User: The target is mesencephalic astrocyte-derived neurotrophic factor homolog, from Panpulmonata.

Target sequence: MTFCLITKKEKNERDCEVCIGTIKKFKKEISDELYDNTEKLEAVFRKFCKKFPNGGKENRFCYYVGGTEDAATGILSNVIKPLSYHLPANKICEKLKAMDAQICELRHDVKPDYTKLNKMKVGELKKILSNWGEDSACKGCAEKSDFIKKIRE

Starting minibinder: SMLRRMILAAIRFLREILDIVRRQGNDPIMEEFIVSFIEDLEIMLKKLENGELSEEEKEEVFEQVKEYMIAARSMARKAQ

Predicted starting complex, target first:
Amino acid sequence: MTFCLITKKEKNERDCEVCIGTIKKFKKEISDELYDNTEKLEAVFRKFCKKFPNGGKENRFCYYVGGTEDAATGILSNVIKPLSYHLPANKICEKLKAMDAQICELRHDVKPDYTKLNKMKVGELKKILSNWGEDSACKGCAEKSDFIKKIRE
Amino acid sequence: SMLRRMILAAIRFLREILDIVRRQGNDPIMEEFIVSFIEDLEIMLKKLENGELSEEEKEEVFEQVKEYMIAARSMARKAQ
Repeated sequence: MTFCLITKKEKNERDCEVCIGTIKKFKKEISDELYDNTEKLEAVFRKFCKKFPNGGKENRFCYYVGGTEDAATGILSNVIKPLSYHLPANKICEKLKAMDAQICELRHDVKPDYTKLNKMKVGELKKILSNWGEDSACKGCAEKSDFIKKIRE
Repeated sequence: SMLRRMILAAIRFLREILDIVRRQGNDPIMEEFIVSFIEDLEIMLKKLENGELSEEEKEEVFEQVKEYMIAARSMARKAQ
């Protein structure tokens, strides 16, 4: 579902994307009864946050909002209380952004479009390999197809 | 239009909740969100009435108003 920007003054589609996505994922994993018990909601949210890889974008979001063991204590209510009201993820993230701009600056990494590699120039393919540190892996590459094969690996 | 009537109904309901929350005076966070919802809905209504929304944007507004009503009903229950 596309995030609605109709009411926003200056927003882009990626603003708060990690915050919004993470909260939407959490909402899909819990039952409606949980929203009525904030202590359980908080405990389940902390357990949810443990599932994310350390250092990943969702793990960092969880850290910023107080959802990890090493995060500041006492700030998680800024997520839990709005969640208990069934607020949409975008409204929750608006509030969180006002508290800590880092929360909405989180972005997922952008990957190359692998379905379009055949349309790219060899120079562009080399840049992808160089960005990955794979220049030496393609030392024997002579044709465009060699570079594409290496990228797909 | 159906969308216009939905937006007006949402605004009316939220104003009723806002009155309750303000009289109780014990949940400034809920009050802030209700005010923010009403502001958003008023922007949506103005753009709809001015013909400023594409058909795709009207669909987005429709889905967002439904989400706002779910939250509004939850806030009303908790305010009681």

Reply: All structures and outcomes here are computed, and none has been checked by experiment.

User: What happens if the binder takes D to Q at position 40 and S to A at position 74?

Reply: The pair is expected to reduce affinity sharply. In the binder's second helix, D40 forms a salt bridge with target K91, whereas neutral Q40 lies against target F3. In the third helix, A74 lacks the hydroxyl that lets S74 hydrogen-bond to target Y85's backbone. The pose shifts, and either loss could be responsible.

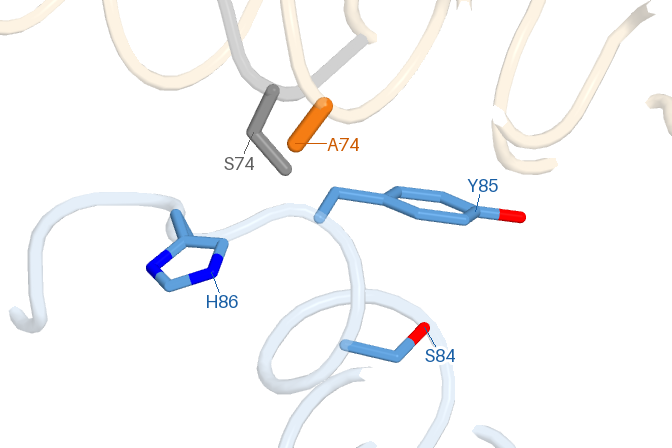
S to A at position 74 beside target S84, Y85 and H86, with the old side chain gray, the new orange and the target blue. Only one of the repeated predictions is pictured each time, with dashes for its possible hydrogen bonds; the text follows the consensus of the predictions, so the two can differ.

User: What about E to K at position 63 with K to R at position 78?

Reply: This candidate is predicted to be neutral and is not kept. Position 63 has no consistent target contact either way. R78 preserves the lysine's salt bridge with target D36 and adds hydrogen bonds to target Y35 and S84, without evident benefit.

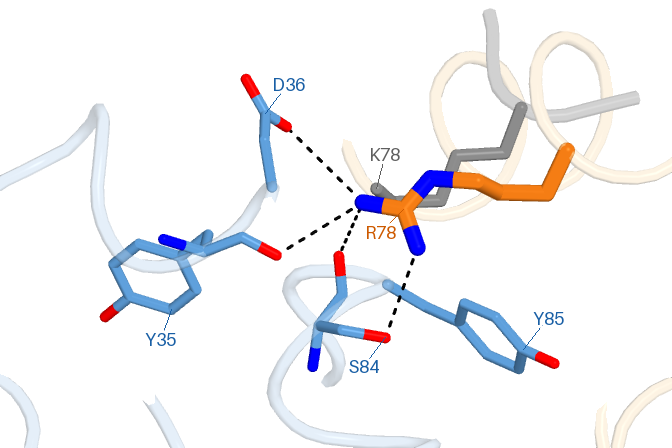
K to R at position 78, near target Y35, D36, S84 and Y85.

User: And F to Y at position 33 with E to L at position 67?

Reply: The modelled interface improves, and this becomes the working design. Y33 retains the phenylalanine's contacts with target P82, L87 and K95 and also reaches K91 and I92. Position 67 only grazes target P88 before and after, though leucine may suit that nonpolar ring better. Neither change can be credited alone.

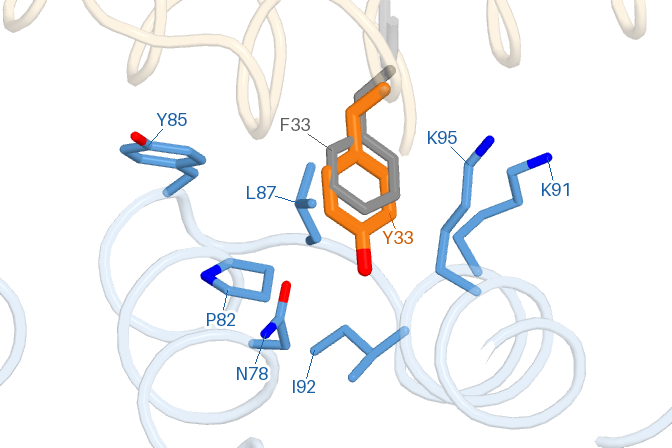
F to Y at position 33, among target P82, L87, K91, I92 and K95.

User: Suppose we make Y to F at position 33 and Y to W at position 68.

Reply: Together they are computed to be highly unfavorable. F33 loses touch with target K91. In the third helix, Y68 rests against target P88 and K91, but the bulkier W68 keeps only K91, perhaps because it fits poorly.

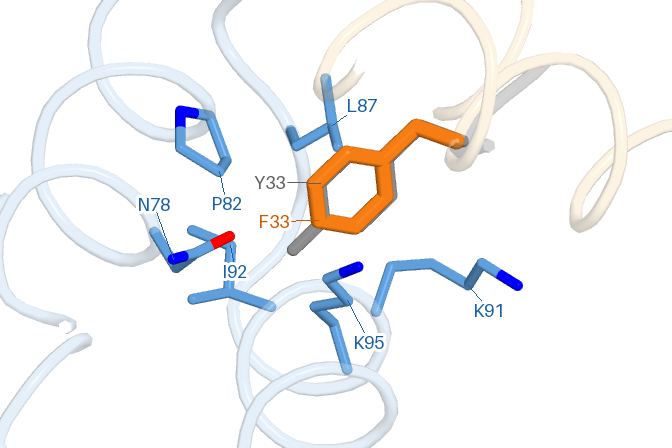
Y to F at position 33, with target P82, L87, K91, I92 and K95.

User: How about F to D at position 37 plus D to Q at position 40?

Reply: These changes are predicted to destabilize the complex severely, leaving no reliable pose. They remove both the ring covering target L87 and K91 and the acid paired with K91. Placing a charge beside a leucine is plausibly costly too.

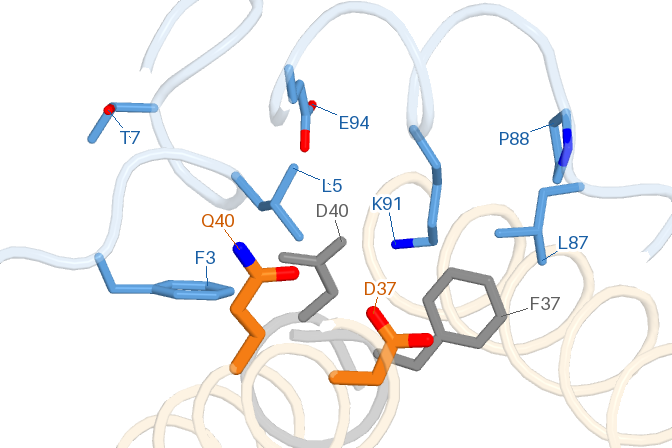
F to D at position 37 and D to Q at position 40, near target T7, L87, K91 and E94.

User: What does Y to F at position 33 do alone?

Reply: Predicted affinity is essentially unchanged, and Y33 stays. F33 gives up target K91 and I92 but holds P82, L87 and K95. The hydroxyl thus seems dispensable, which points to W68 as the problem in the earlier pair.

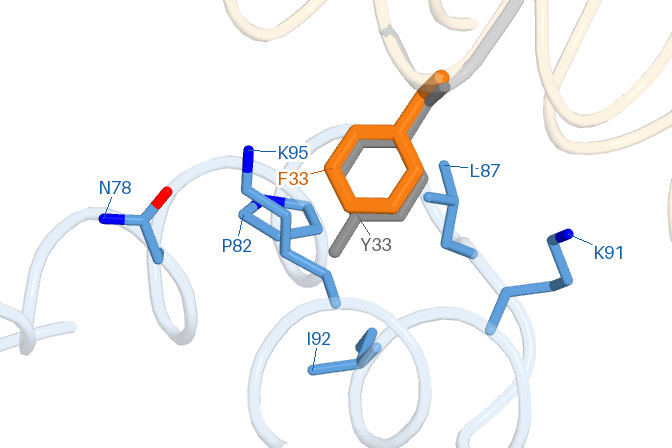
Y to F at position 33, beside target P82, L87, K91, I92 and K95.

User: And D to H at position 40?

Reply: It is predicted to be strongly deleterious. H40 hydrogen-bonds to target F3's backbone, but loses the aspartate's T7 contact and K91 salt bridge. The negative charge appears important, even with target E94 close by.

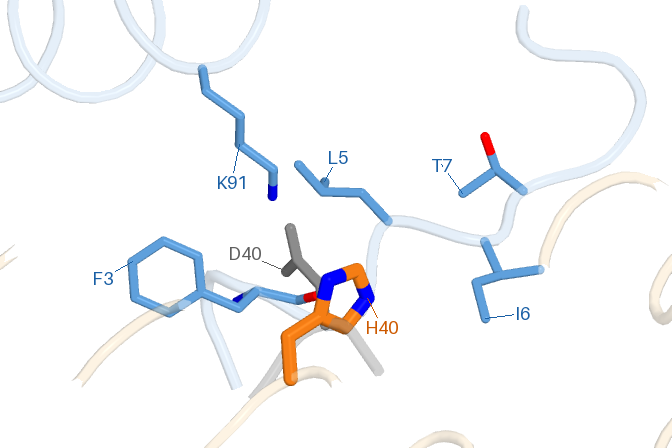
D to H at position 40, near target F3, T7 and K91.

User: What about M to F at position 30 with V to L at position 61?

Reply: The modelled interface deteriorates badly. F30 meets target Y85 as methionine does, but binder D27 loses its hydrogen bond to that tyrosine. L61 contacts target F3 in place of the valine's partner, I6. Either larger side chain might disturb the fit.

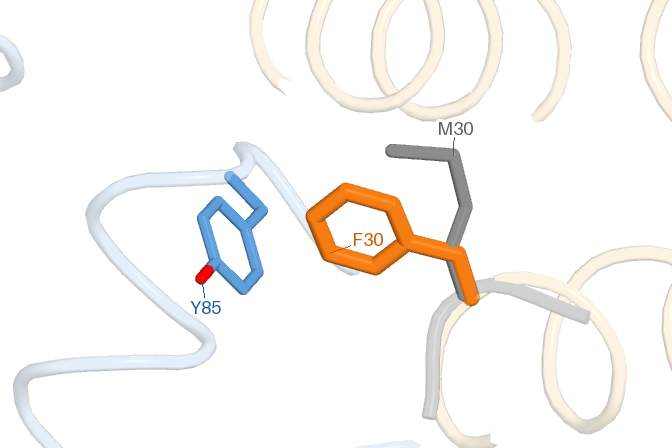
M to F at position 30 by target Y85, with the old binder overlaid on the new pose.

User: How does Y to E at position 68 fare?

Reply: It is expected to reduce affinity. The tyrosine lies against target P88 and K91, while glutamate only brushes them and F3. Despite the nearby lysine, an opposite charge apparently cannot replace the ring's packing.

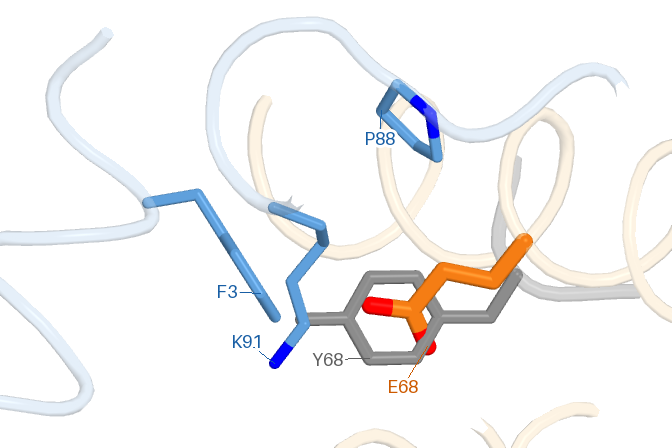
Y to E at position 68, near target F3, P88 and K91.

User: And M to Y at position 30?

Reply: That is computed to be unfavorable. Y30 keeps the contact with target Y85 and adds a hydrogen bond to it, but binder D27 loses its own, as with F30. A rigid ring may fit here less well than flexible methionine.

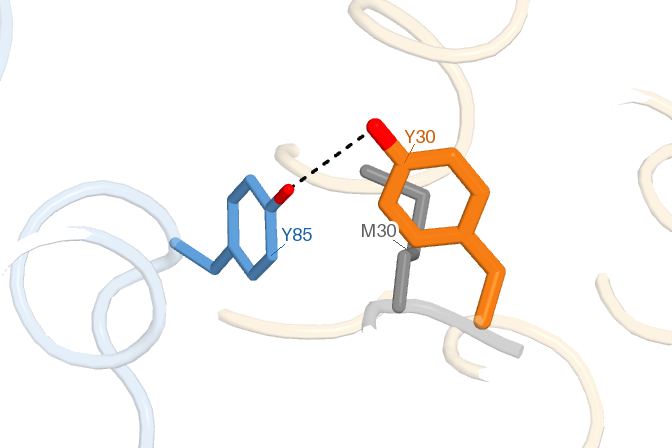
M to Y at position 30, beside target Y85.

User: What follows from M to Q at position 44?

Reply: The change is predicted to destabilize the complex. M44 sits against target T7, whereas polar Q44 merely skims I6. Binder D40 and I43 also lose T7, suggesting that methionine helps seat this stretch of the second helix.

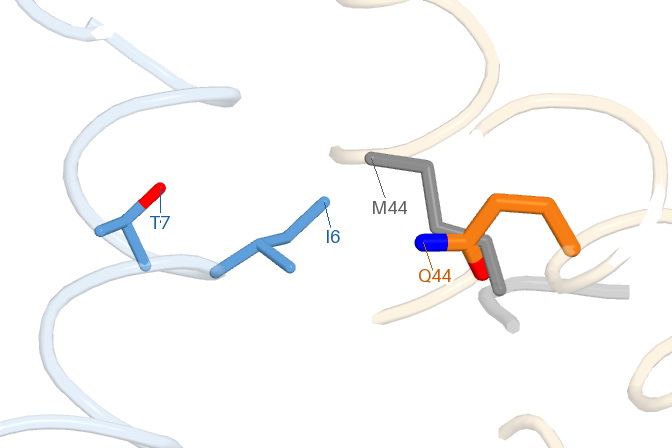
M to Q at position 44, near target I6 and T7.

User: What about S to L at position 36?

Reply: A large drop in affinity is expected. Binder S36 hydrogen-bonds to target K91 and E94, which leucine's side chain cannot do, and L36 hardly reaches K95. This charged patch seems to prefer a small polar partner.

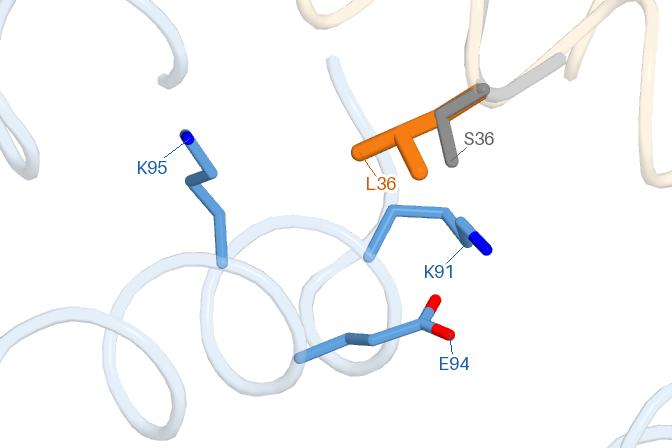
S to L at position 36, with target K91, E94 and K95.

User: And L to F at position 53?

Reply: It is predicted to be deleterious. In the loop between the second and third helices, L53 lightly touches target I6, while F53 settles against L5. Binder D40 and I43 move from target T7 to I6, so the ring may pull the helix out of place.

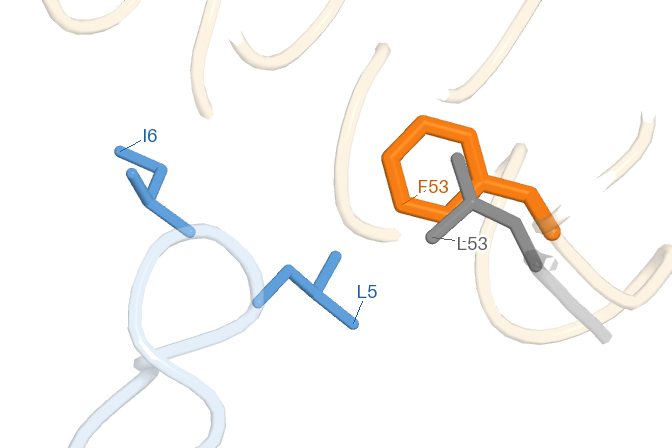
L to F at position 53, near target L5 and I6.

User: How about I to L at position 29?

Reply: This is expected to enhance affinity, and it joins the working design. I29 leans on target K81, while L29 only grazes K81 and K95, so its own contacts don't explain the gain. Adjustments elsewhere may contribute: binder D40 adds a salt bridge with target K9, and binder Y33 trades target P82, K91 and I92 for Y85.

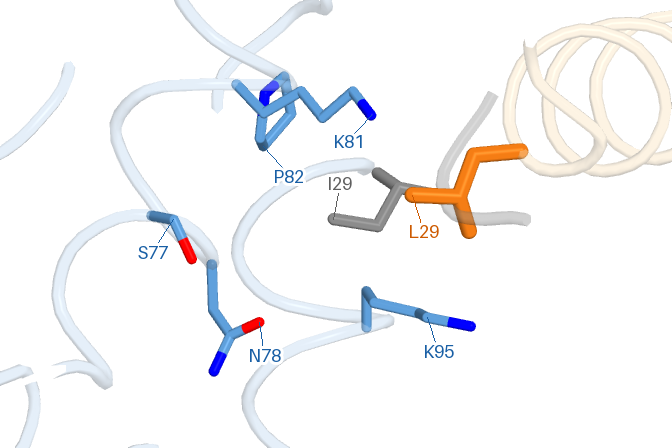
I to L at position 29, near target K81, P82 and K95.

User: Now K to M at position 47 with Y to F at position 68?

Reply: The combination is computed to be very unfavorable. M47 avoids the like charge of target K8 and nestles against it, but forfeits the lysine's hydrogen bond to target I6's backbone. F68 keeps target P88 and K91 while losing F3. Their separate effects are unknown.

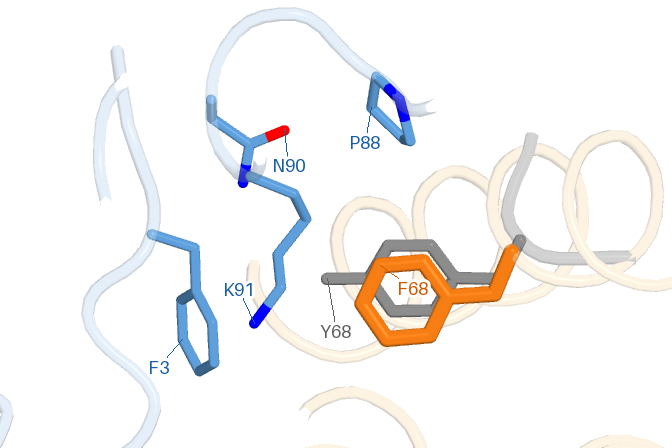
Y to F at position 68, with target F3, P88, N90 and K91.

User: And I to K at position 70 with S to D at position 74?

Reply: The modelled interface deteriorates greatly. Both positions still contact target H86, and D74 adds Y85, but binder D40 loses its bridge to target K9. Charges may be poorly accommodated against these rings, though neither change is isolated.

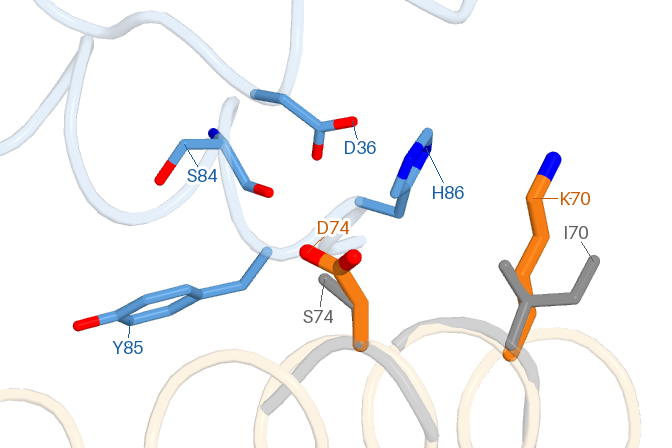
I to K at position 70 and S to D at position 74, near target Y85 and H86.

User: Which design is best overall, and what does this target want?

Reply: The best carries I to L at position 29, F to Y at position 33 and E to L at position 67. Its modelled interface is confident and far better than the starting one.

Its sequence: SMLRRMILAAIRFLREILDIVRRQGNDPLMEEYIVSFIEDLEIMLKKLENGELSEEEKEEVFEQVKLYMIAARSMARKAQ

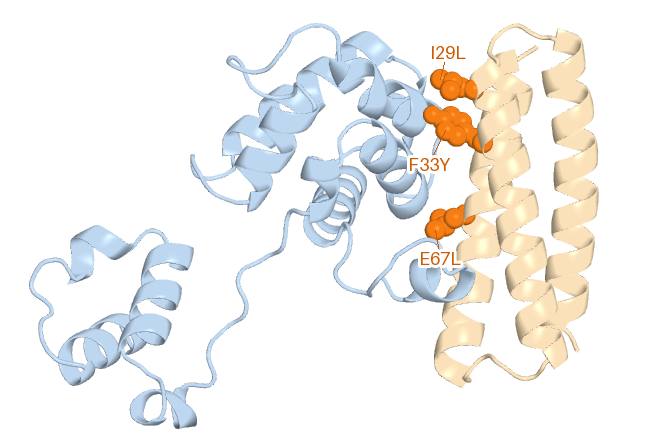
The final complex, with the target pale blue, the binder pale orange and changed side chains as orange spheres.

The predictions favor a binder that surrounds target K91 with an acid at position 40, a small hydrogen-bonding residue at 36 and tyrosine at 68. Aromatic rings at binder positions 33 and 37 cover target L87, with Y or F comparable at 33. Methionine suits position 30, against target Y85, and position 44, near target F3 and T7. Leucine is preferred at 29 and is retained at 67, beside target P88. At the edges, binder D27, E32 and K78 pair with target K81, K95 and D36.

The predictions argue against removing the charge at binder position 40, putting rings at 30 or 53, leucine at 36, glutamine at 44, or glutamate and probably tryptophan at 68. Paired changes also suggest, less certainly, keeping binder F37, K47 and V61 and leaving positions 70 and 74 uncharged.